We began with a nanobody of 125 residues, modelled against an allene oxide cyclase barrel-like domain-containing protein from Actinomycetes. All three of its CDR loops reached a patch made of strands, neighbouring loops and a short helical stretch. Every structure and binding outcome here was computed, and none was measured in an experiment.

The target sequence: MRRQTLLLRFEPRATPPTDDPPTFDVTSGPGTVTLLEGDEDGVPTSARYASHVTMTGEDTFEETGEITFDGGSFTLSTPIPGVMQEFPESGMVLGAVTWRVQGSGRFSGASGLVSSNFAFQTDGSGAIEEQVARIVLP

The starting nanobody, numbered sequentially rather than by an antibody scheme: EVQLVESGGGLVQPGGSLRLSCAASGFKVRNAAISWVRQAPGKGLEWIGRISFSGVTRYNPSLKSLVTISRDNSKNTLYLQMNSLRAEDTATYYCAKSNSMFAGNSYNVDGLDYWGQGTTVTVSS

A model of the two together, with the target as the first chain:
């Protein structure tokens, strides 16, 4: 078994919320991929992602989606709800979420956990997201 | 269909208190950001405050000490509590649904898509 720790950085965009409870489609890419630790073989340099977020409470959400690389991908889901918090004096929302991921293509047989930490302005002027992925590969 | 209906207006003496209600239908108040706005006779619209989907409130700084916005999700209703009322608080009061669910950092009426008919408050001795 091989392992890799990847840092992914994105500037995501979300659709306006729809439905009851509120839902969003999130997309980002291209983002950067950096190997932080582990096996250098097969590490991509860029990625895109798309996900679907559903609010499950006042500040909690669930998420499903996919991180796509050249030649492979991770599917993602939330084993526990993510959280976000409004900071209205600054117009900011901060949040964090854990994803369980499964690989395909060049990542076939891979699995792991991803921690995502994000911030965005509620007026749409900017967003940043860092993801730390710890992946176990055959 | 989204609808908002304000109630609780009327005549009140200076120094008095009043609680206005905003009954919503066609959406859940817990999933939206909703503002209170007022218009004094012969004046423009004045944004009072907003409550977001998560319960975070923002207020017009000039009114912040006089008003409190709250909601009852089980009744799908928003409230505006007003205290220490003055003659200049005489106005028609509206609730309005934002096109965003967040509180944000603006102090204006932009982005309010659905409005109630209003309820009139008169502060007079």
């Amino acid at each position: 078994m091989r392992r890799q720790t990847l840092l992914l950085r994105f500037e995501p965009r979300a659709t306006p919320p729809t439905d009851d409870p509120p839902t969003f489609d999130v997309t980002s890419g291209p983002g950067t991929v950096t190997l932080l630790e582990g096996d250098e073989d097969g590490v991509p340099t860029s990625a895109r992602y798309a996900s679907h977020v559903t609010m499950t409470g006042e500040d909690t959400f669930e998420e499903t989606g996919e991180i796509t690389f050249d030649g492979g991908s991770f599917t993602l889901s939330t084993p526990i709800p993510g959280v976000m918090q409004e900071f209205p004096e600054s117009g900011m929302v901060l949040g964090a979420v854990t994803w369980r991921v499964q690989g395909s293509g060049r990542f076939s047989g891979a699995s792991g956990l991803v921690s995502s930490n994000f911030a965005f302005q509620t007026d749409g002027s900017g967003a940043i997201e860092e993801q730390v992925a710890r992946i176990v590969l055959p | 269909e989204v609808q908002l209906v304000e109630s609780g207006g009327g005549l009140v003496q200076p120094g008095g208190s009043l609680r206005l209600s905003c009954a919503a239908s066609g959406f859940k108040v817990r999933n939206a950001a909703i503002s209170w706005v007022r218009q004094a006779p012969g004046k423009g619209l004045e944004w009072i405050g907003r409550i977001s989907f998560s319960g975070v409130t923002r207020y017009n700084p000039s009114l912040k000490s006089l008003v409190t916005i709250s909601r009852d999700n089980s009744k799908n209703t928003l409230y505006l509590q007003m205290n220490s009322l003055r003659a200049e608080d005489t106005a028609t009061y509206y609730c309005a649904k934002s096109n965003s669910m967040f509180a944000g950092n603006s102090y204006n009426v932009d982005g309010l898509d659905y409005w109630g008919q209003g309820t009139t408050v008169t502060v007079s001795s």

In the binder's CDR1, K28 rested against target D20 and N31 against target P22. In CDR2, S52 and S54 hydrogen-bonded to target E86, with S54 also touching target E58. Binder F53 lay on target M55, V56 covered target E86 and P88, and R58 leaned on P88 while hydrogen-bonding to its backbone.

From CDR3, M101 met target P17 and F24, and F102 sat among target E86, V93, F120 and T122. The backbone of binder A103 hydrogen-bonded to target E86, and N105 touched target G91. Each candidate was compared with the best design so far, which we will call the template.

## Candidate 1: R30I

R30I, in CDR1, came out behind in the prediction. The arginine had no steady contact with the target, yet with isoleucine the binder could not be placed with confidence. The starting contacts did not explain this result, and the starting design remained the template.

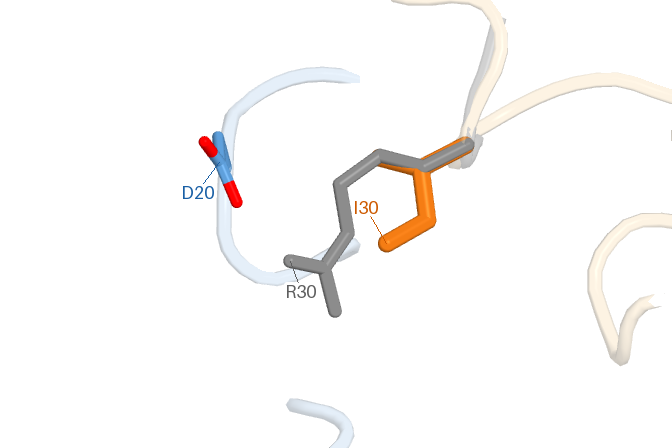
R30I near target D20, with the old binder laid onto the new pose, the old side chain in gray, the new one in orange and the target in blue. In every panel, a dashed line is a polar contact in that particular model; the text counts only contacts that most of the models share.

## Candidate 2: G104P

Predicted binding was reduced by G104P, in CDR3. The glycine had only grazed target P88 and T122, and the proline variant had no reliable pose. Proline restricts the backbone and lacks an amide hydrogen, and either property may have been a poor fit for this loop.

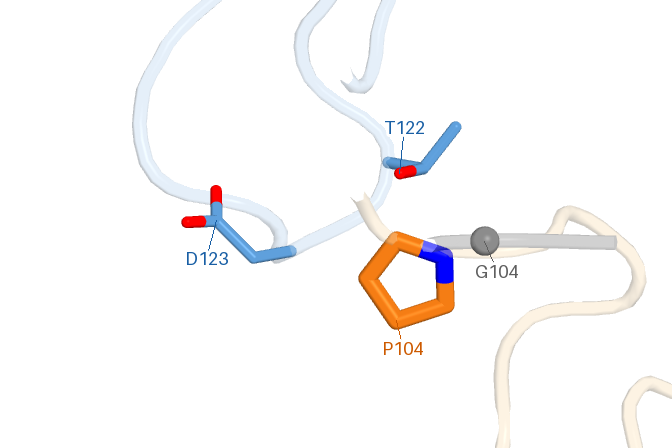
G104P beside target T122 and D123.

## Candidate 3: F102Y

F102Y was predicted to weaken binding. This CDR3 phenylalanine had nestled against target E86, V93, F120 and T122, whereas tyrosine left the pose uncertain. Tyrosine adds only a hydroxyl, but burying that polar group beside valine and phenylalanine could be costly without a hydrogen-bond partner.

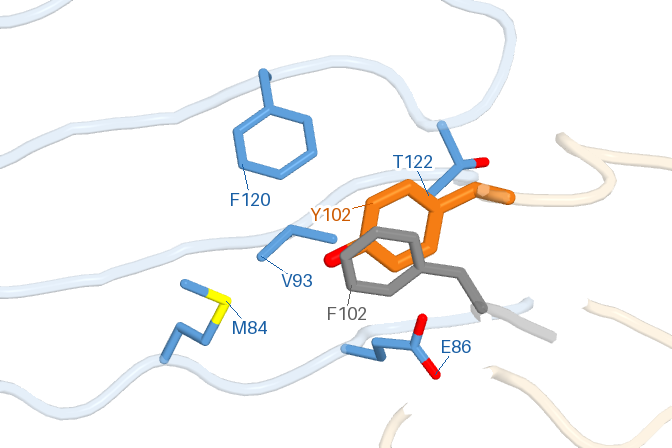
F102Y among target M84, E86, V93, F120 and T122.

## Candidate 4: N31D

With N31D in CDR1, the nanobody was predicted to bind worse. Asparagine had rested on target P22, and no dependable placement emerged for aspartate. The two are similar in shape, so a plausible cause was the new negative charge near a target loop carrying D19 and D20.

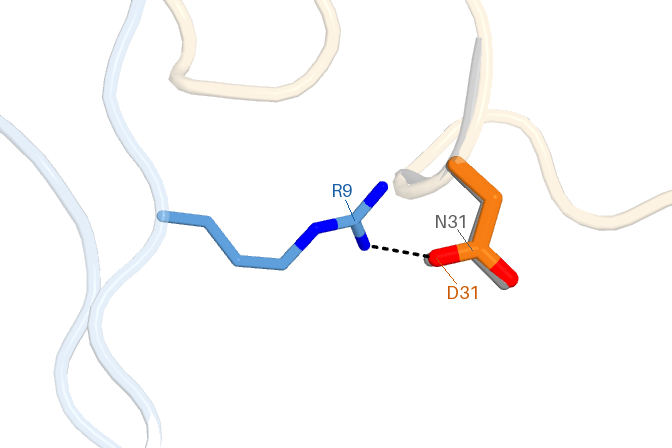
N31D with target R9, the old binder superimposed on the new pose.

## Candidate 5: S52N

The CDR2 mutation S52N was predicted to destabilize the complex. Serine had hydrogen-bonded to target E86, while the new pose was too uncertain to assign contacts. Asparagine can also donate hydrogen bonds, but its longer reach may not have suited the spacing to that glutamate.

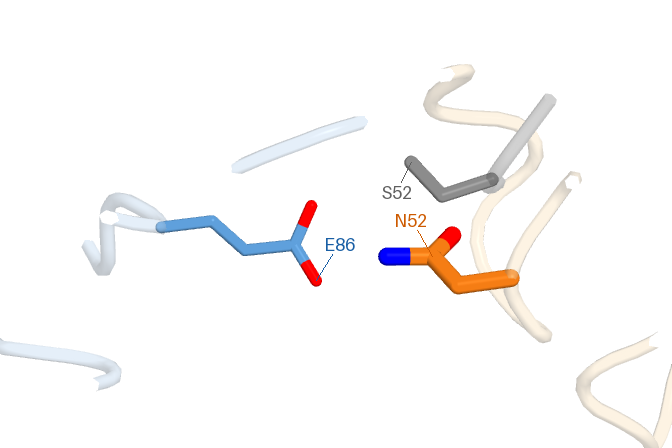
S52N next to target E86.

## Candidate 6: S54Y

S54Y fell behind the template in the prediction. The small CDR2 serine had touched target E58 and hydrogen-bonded to target E86, and with tyrosine the binder found no convincing seat. A large, rigid ring may have been hard to accommodate between those residues.

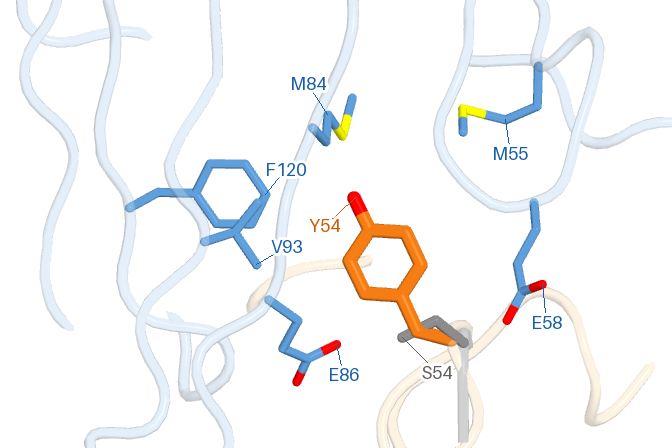
S54Y amid target M55, E58, M84, E86, V93 and F120, with the old binder overlaid on the new pose.

## Candidate 7: A103H

A103H, in CDR3, reduced predicted binding. Alanine had reached target E86 through a backbone hydrogen bond, and the histidine variant could not be positioned reliably. With the main chain that close to the target, there was perhaps little room for an imidazole ring.

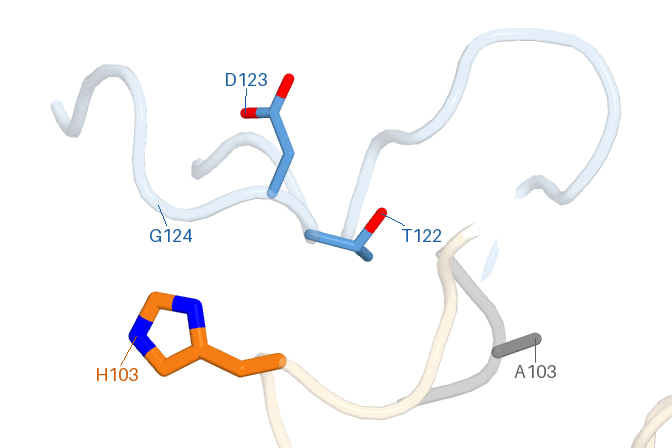
A103H near target T122, D123 and G124, with the old binder laid onto the new pose.

## Candidate 8: G104A

G104A was predicted to bind worse than the template. Glycine's faint contact with target P88 and T122 gave way to an uncertain pose. Since both alanine and proline fared worse here, CDR3 may have needed a backbone shape or a close approach that glycine most easily allows.

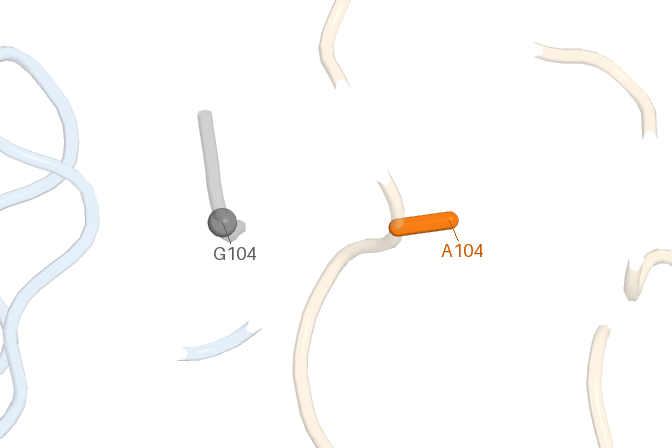
G104A with the old binder overlaid on the new pose and no target residue close enough to draw.

## Candidate 9: K28T

In CDR1, K28T was predicted to weaken binding. Lysine had lain against target D20, and threonine gave no trustworthy pose. Losing a long, positive side chain beside an acidic loop was a possible reason. The template was still the starting design.

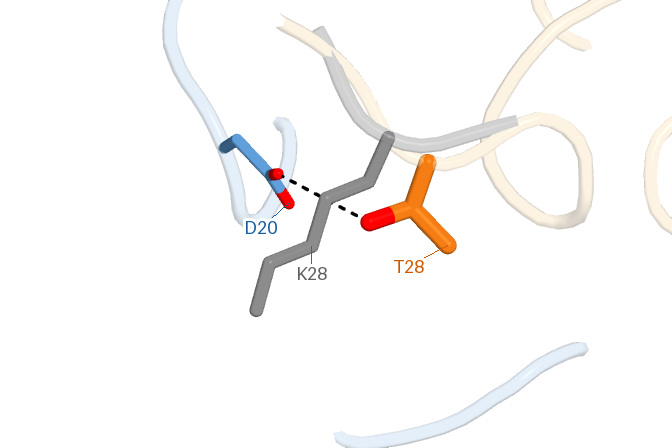
K28T beside target D20.

## Candidate 10: R58L

R58L, in CDR2, came out far ahead in the prediction. Arginine had both leaned on target P88 and hydrogen-bonded to its backbone. Leucine gave up the hydrogen bond and kept the contact with the proline.

A proline ring offers a nonpolar surface, and leucine can cover it without pulling a charged group out of water. That saving may have outweighed the lost bond. R58L was carried forward into the new template.

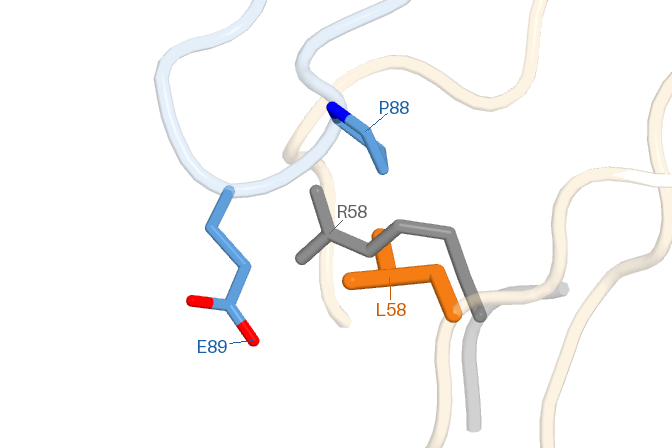
R58L against target P88 and E89.

## Candidate 11: L58K

Predicted binding was sharply reduced by L58K. Lysine restored the hydrogen bond to the backbone of target P88 but lost leucine's packing against that residue. Both positive side chains tried here had made this bond, and both trailed leucine by a wide margin, which suggested that nonpolar cover mattered more. Leucine stayed.

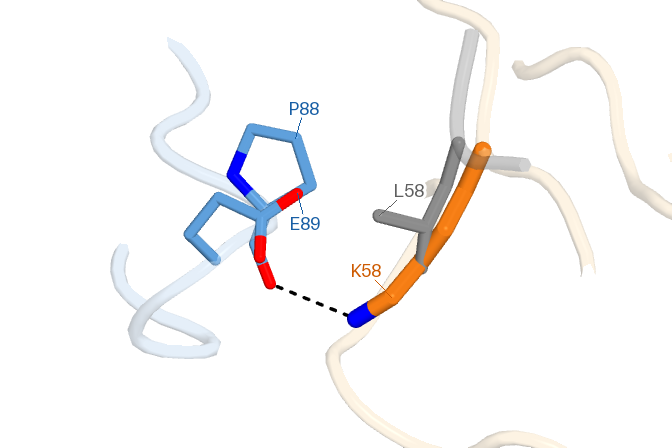
L58K alongside target P88 and E89.

## Candidate 12: S54I

S54I was predicted to strengthen binding. Serine had touched target E58 and hydrogen-bonded to E86. Isoleucine could not make that bond, but it spread across target E58, D59, M84 and E86.

The pose also shifted. Binder R30 now rested on target P22 and hydrogen-bonded to the backbones of G57 and E58. Meanwhile, hydrogen bonds were lost between binder N31 and target D20, and between the backbone of binder A103 and target E86.

An aliphatic side chain probably suited the methionine and the carbon stems of the acidic residues, though the shift may have contributed too. Tyrosine, tried on the earlier template, was bulkier and differently shaped. The template now carried S54I+R58L.

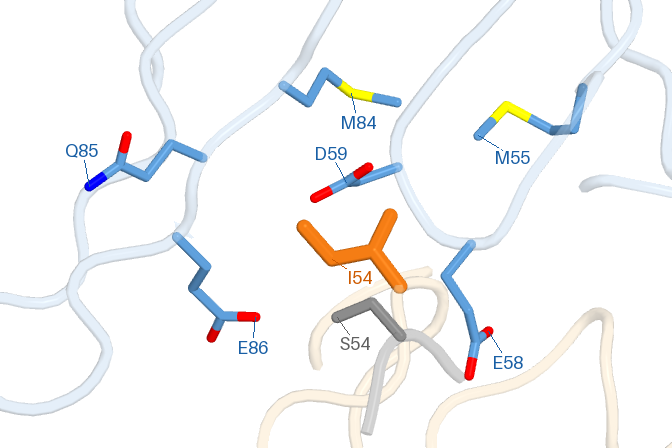
S54I surrounded by target M55, E58, D59, M84, Q85 and E86.

## Candidate 13: R30S

R30S was predicted to destabilize the complex. Arginine had lain on target P22 and bonded to the backbones of G57 and E58, whereas serine merely brushed target D20 and P22. Binder I54 also lost its hold on target D59, M84 and E86.

The long arginine therefore seemed to help seat CDR2 as well as its own loop. Isoleucine had fared worse here too, although before these contacts appeared. Arginine was kept.

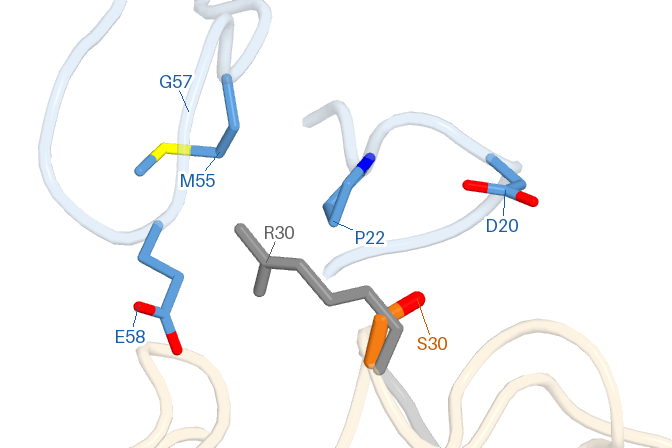
R30S with target D20, P22, M55, G57 and E58.

## Candidate 14: F53R

With F53R in CDR2, the nanobody was predicted to bind far worse. Phenylalanine had covered a nonpolar cluster of target P17, P22, F24 and M55. Arginine instead formed salt bridges with target D59 and E86 and hydrogen-bonded to the backbone of E58.

As the pose moved, binder R30 traded its contacts with target P22, G57 and E58 for a salt bridge to D20. Binder R50 gained a hydrogen bond to the backbone of target P88, and binder S52 came to rest on that proline. The new interactions apparently could not repay the loss of the aromatic anchor, and the template was retained.

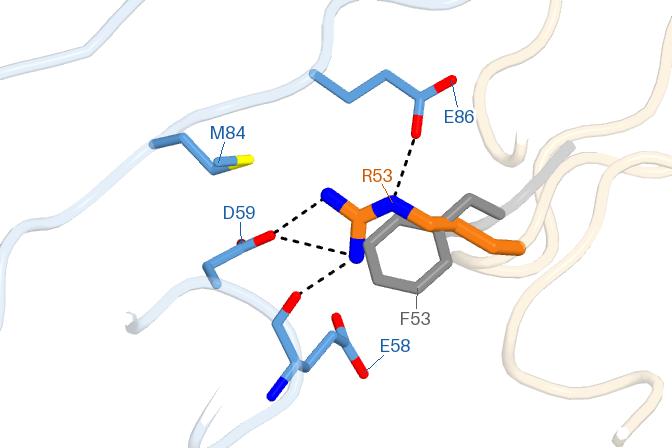
F53R near target E58, D59, M84 and E86, with the old binder superimposed on the new pose.

## Candidate 15: Y107E

Y107E left predicted binding essentially unchanged. Neither tyrosine nor glutamate kept a steady contact with the target from this CDR3 position, which probably explained why so different a side chain was tolerated. The template kept tyrosine.

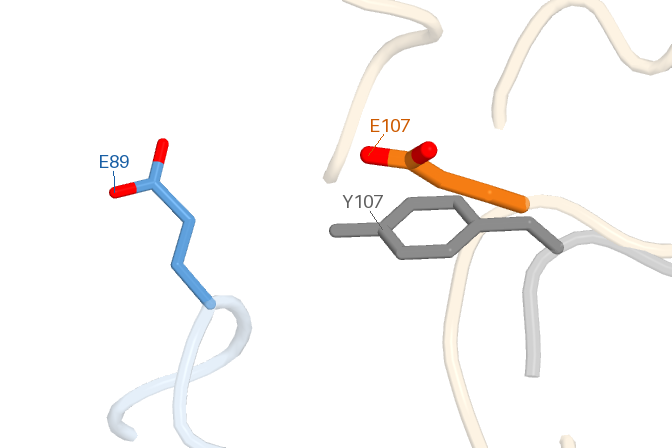
Y107E shown with target E89.

## Candidate 16: I54M

I54M came out about level in the prediction. Methionine kept the contacts with target D59 and M84 and exchanged those with E58 and E86 for Q85. Binder R30 lost its hydrogen bond to the backbone of target E58. The site appeared to accept either of these nonaromatic, hydrophobic side chains, and isoleucine remained in place.

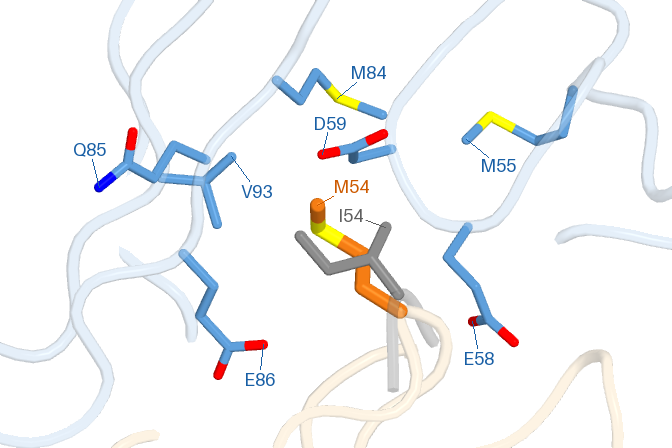
I54M among target M55, E58, D59, M84, Q85, E86 and V93.

## Candidate 17: N105G

Predicted binding was about the same with N105G. This CDR3 asparagine had touched target G91 in the starting design, but it had no lasting contact in the current template, and glycine made none either. Its side chain seemed to contribute little in that pose, and the mutation was not kept.

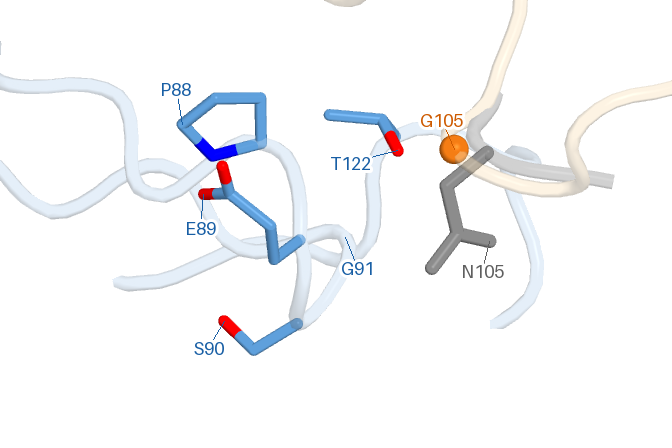
N105G near target P88, E89, S90, G91 and T122.

## Candidate 18: A103G

A103G greatly improved predicted binding. In the template, alanine had only skimmed target T122, whereas glycine formed a backbone-to-backbone hydrogen bond with it. Binder S100 gained contact with target D123, while binder F102 lost contact with target E86.

Removing the methyl group may have let CDR3 bend or approach closely enough to pair with the target's main chain. That reading also fitted the earlier setback with bulky histidine. A103G joined the template.

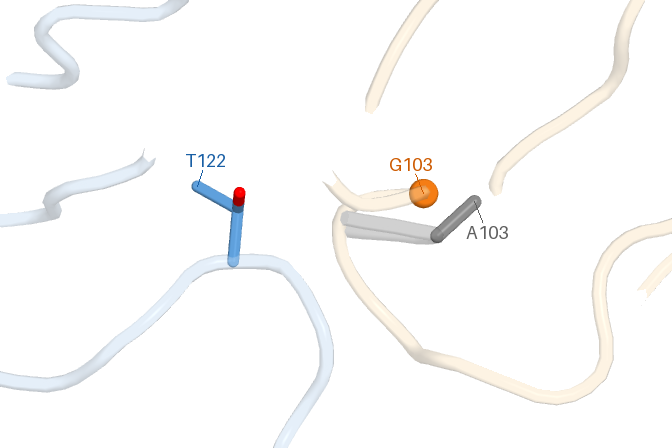
A103G beside target T122.

## The resulting design

The best design of the series carried S54I+R58L+A103G. It was predicted to bind far better than the start, and its interface was modelled with confidence.

Its sequence: EVQLVESGGGLVQPGGSLRLSCAASGFKVRNAAISWVRQAPGKGLEWIGRISFIGVTLYNPSLKSLVTISRDNSKNTLYLQMNSLRAEDTATYYCAKSNSMFGGNSYNVDGLDYWGQGTTVTVSS

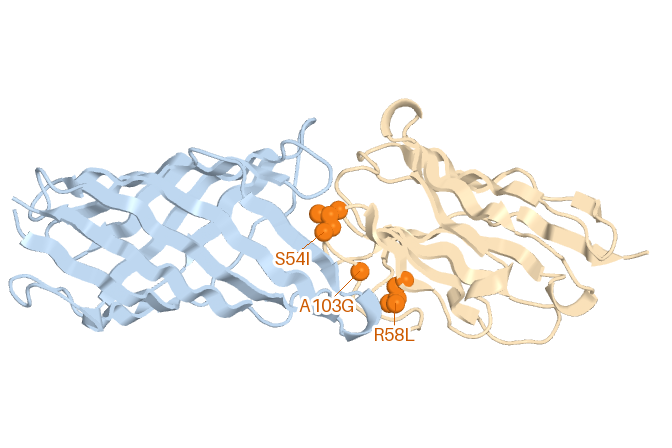
The whole final complex, with the target in pale blue, the binder in pale orange and the positions of S54I+R58L+A103G as orange spheres.

## What this target wanted

The predictions favored hydrophobic contacts at the heart of the interface. Binder F53 covered target P17, P22, F24 and M55, with binder M101 alongside, and binder F102 lay on target V93, F120 and T122. Phenylalanine was preferred to arginine at 53 and to tyrosine at 102. Isoleucine or methionine suited binder position 54, near target M84, and leucine suited position 58, over target P88 and E89.

In CDR3, they favored glycine at both 103 and 104, whose backbones paired with that of target T122 in the final model. Among the polar residues, they favored binder R30 reaching the backbone of target G57 and E58, a neutral N31 beside the target's acidic loop, and a small S52 bonding to target E86. Salt bridges from binder R50 to target E86 and from framework R71 to target E58 also appeared, though neither was tested by mutation. Binder positions 105 and 107 tolerated the changes tried.

The predictions argued against a positive side chain at binder position 53 or 58, aspartate at 31, tyrosine at 54 and added bulk at 52, 103 or 104. They also disfavored the shorter, uncharged replacements for K28 and R30. Above all, they disfavored giving up nonpolar packing to gain a hydrogen bond or a salt bridge.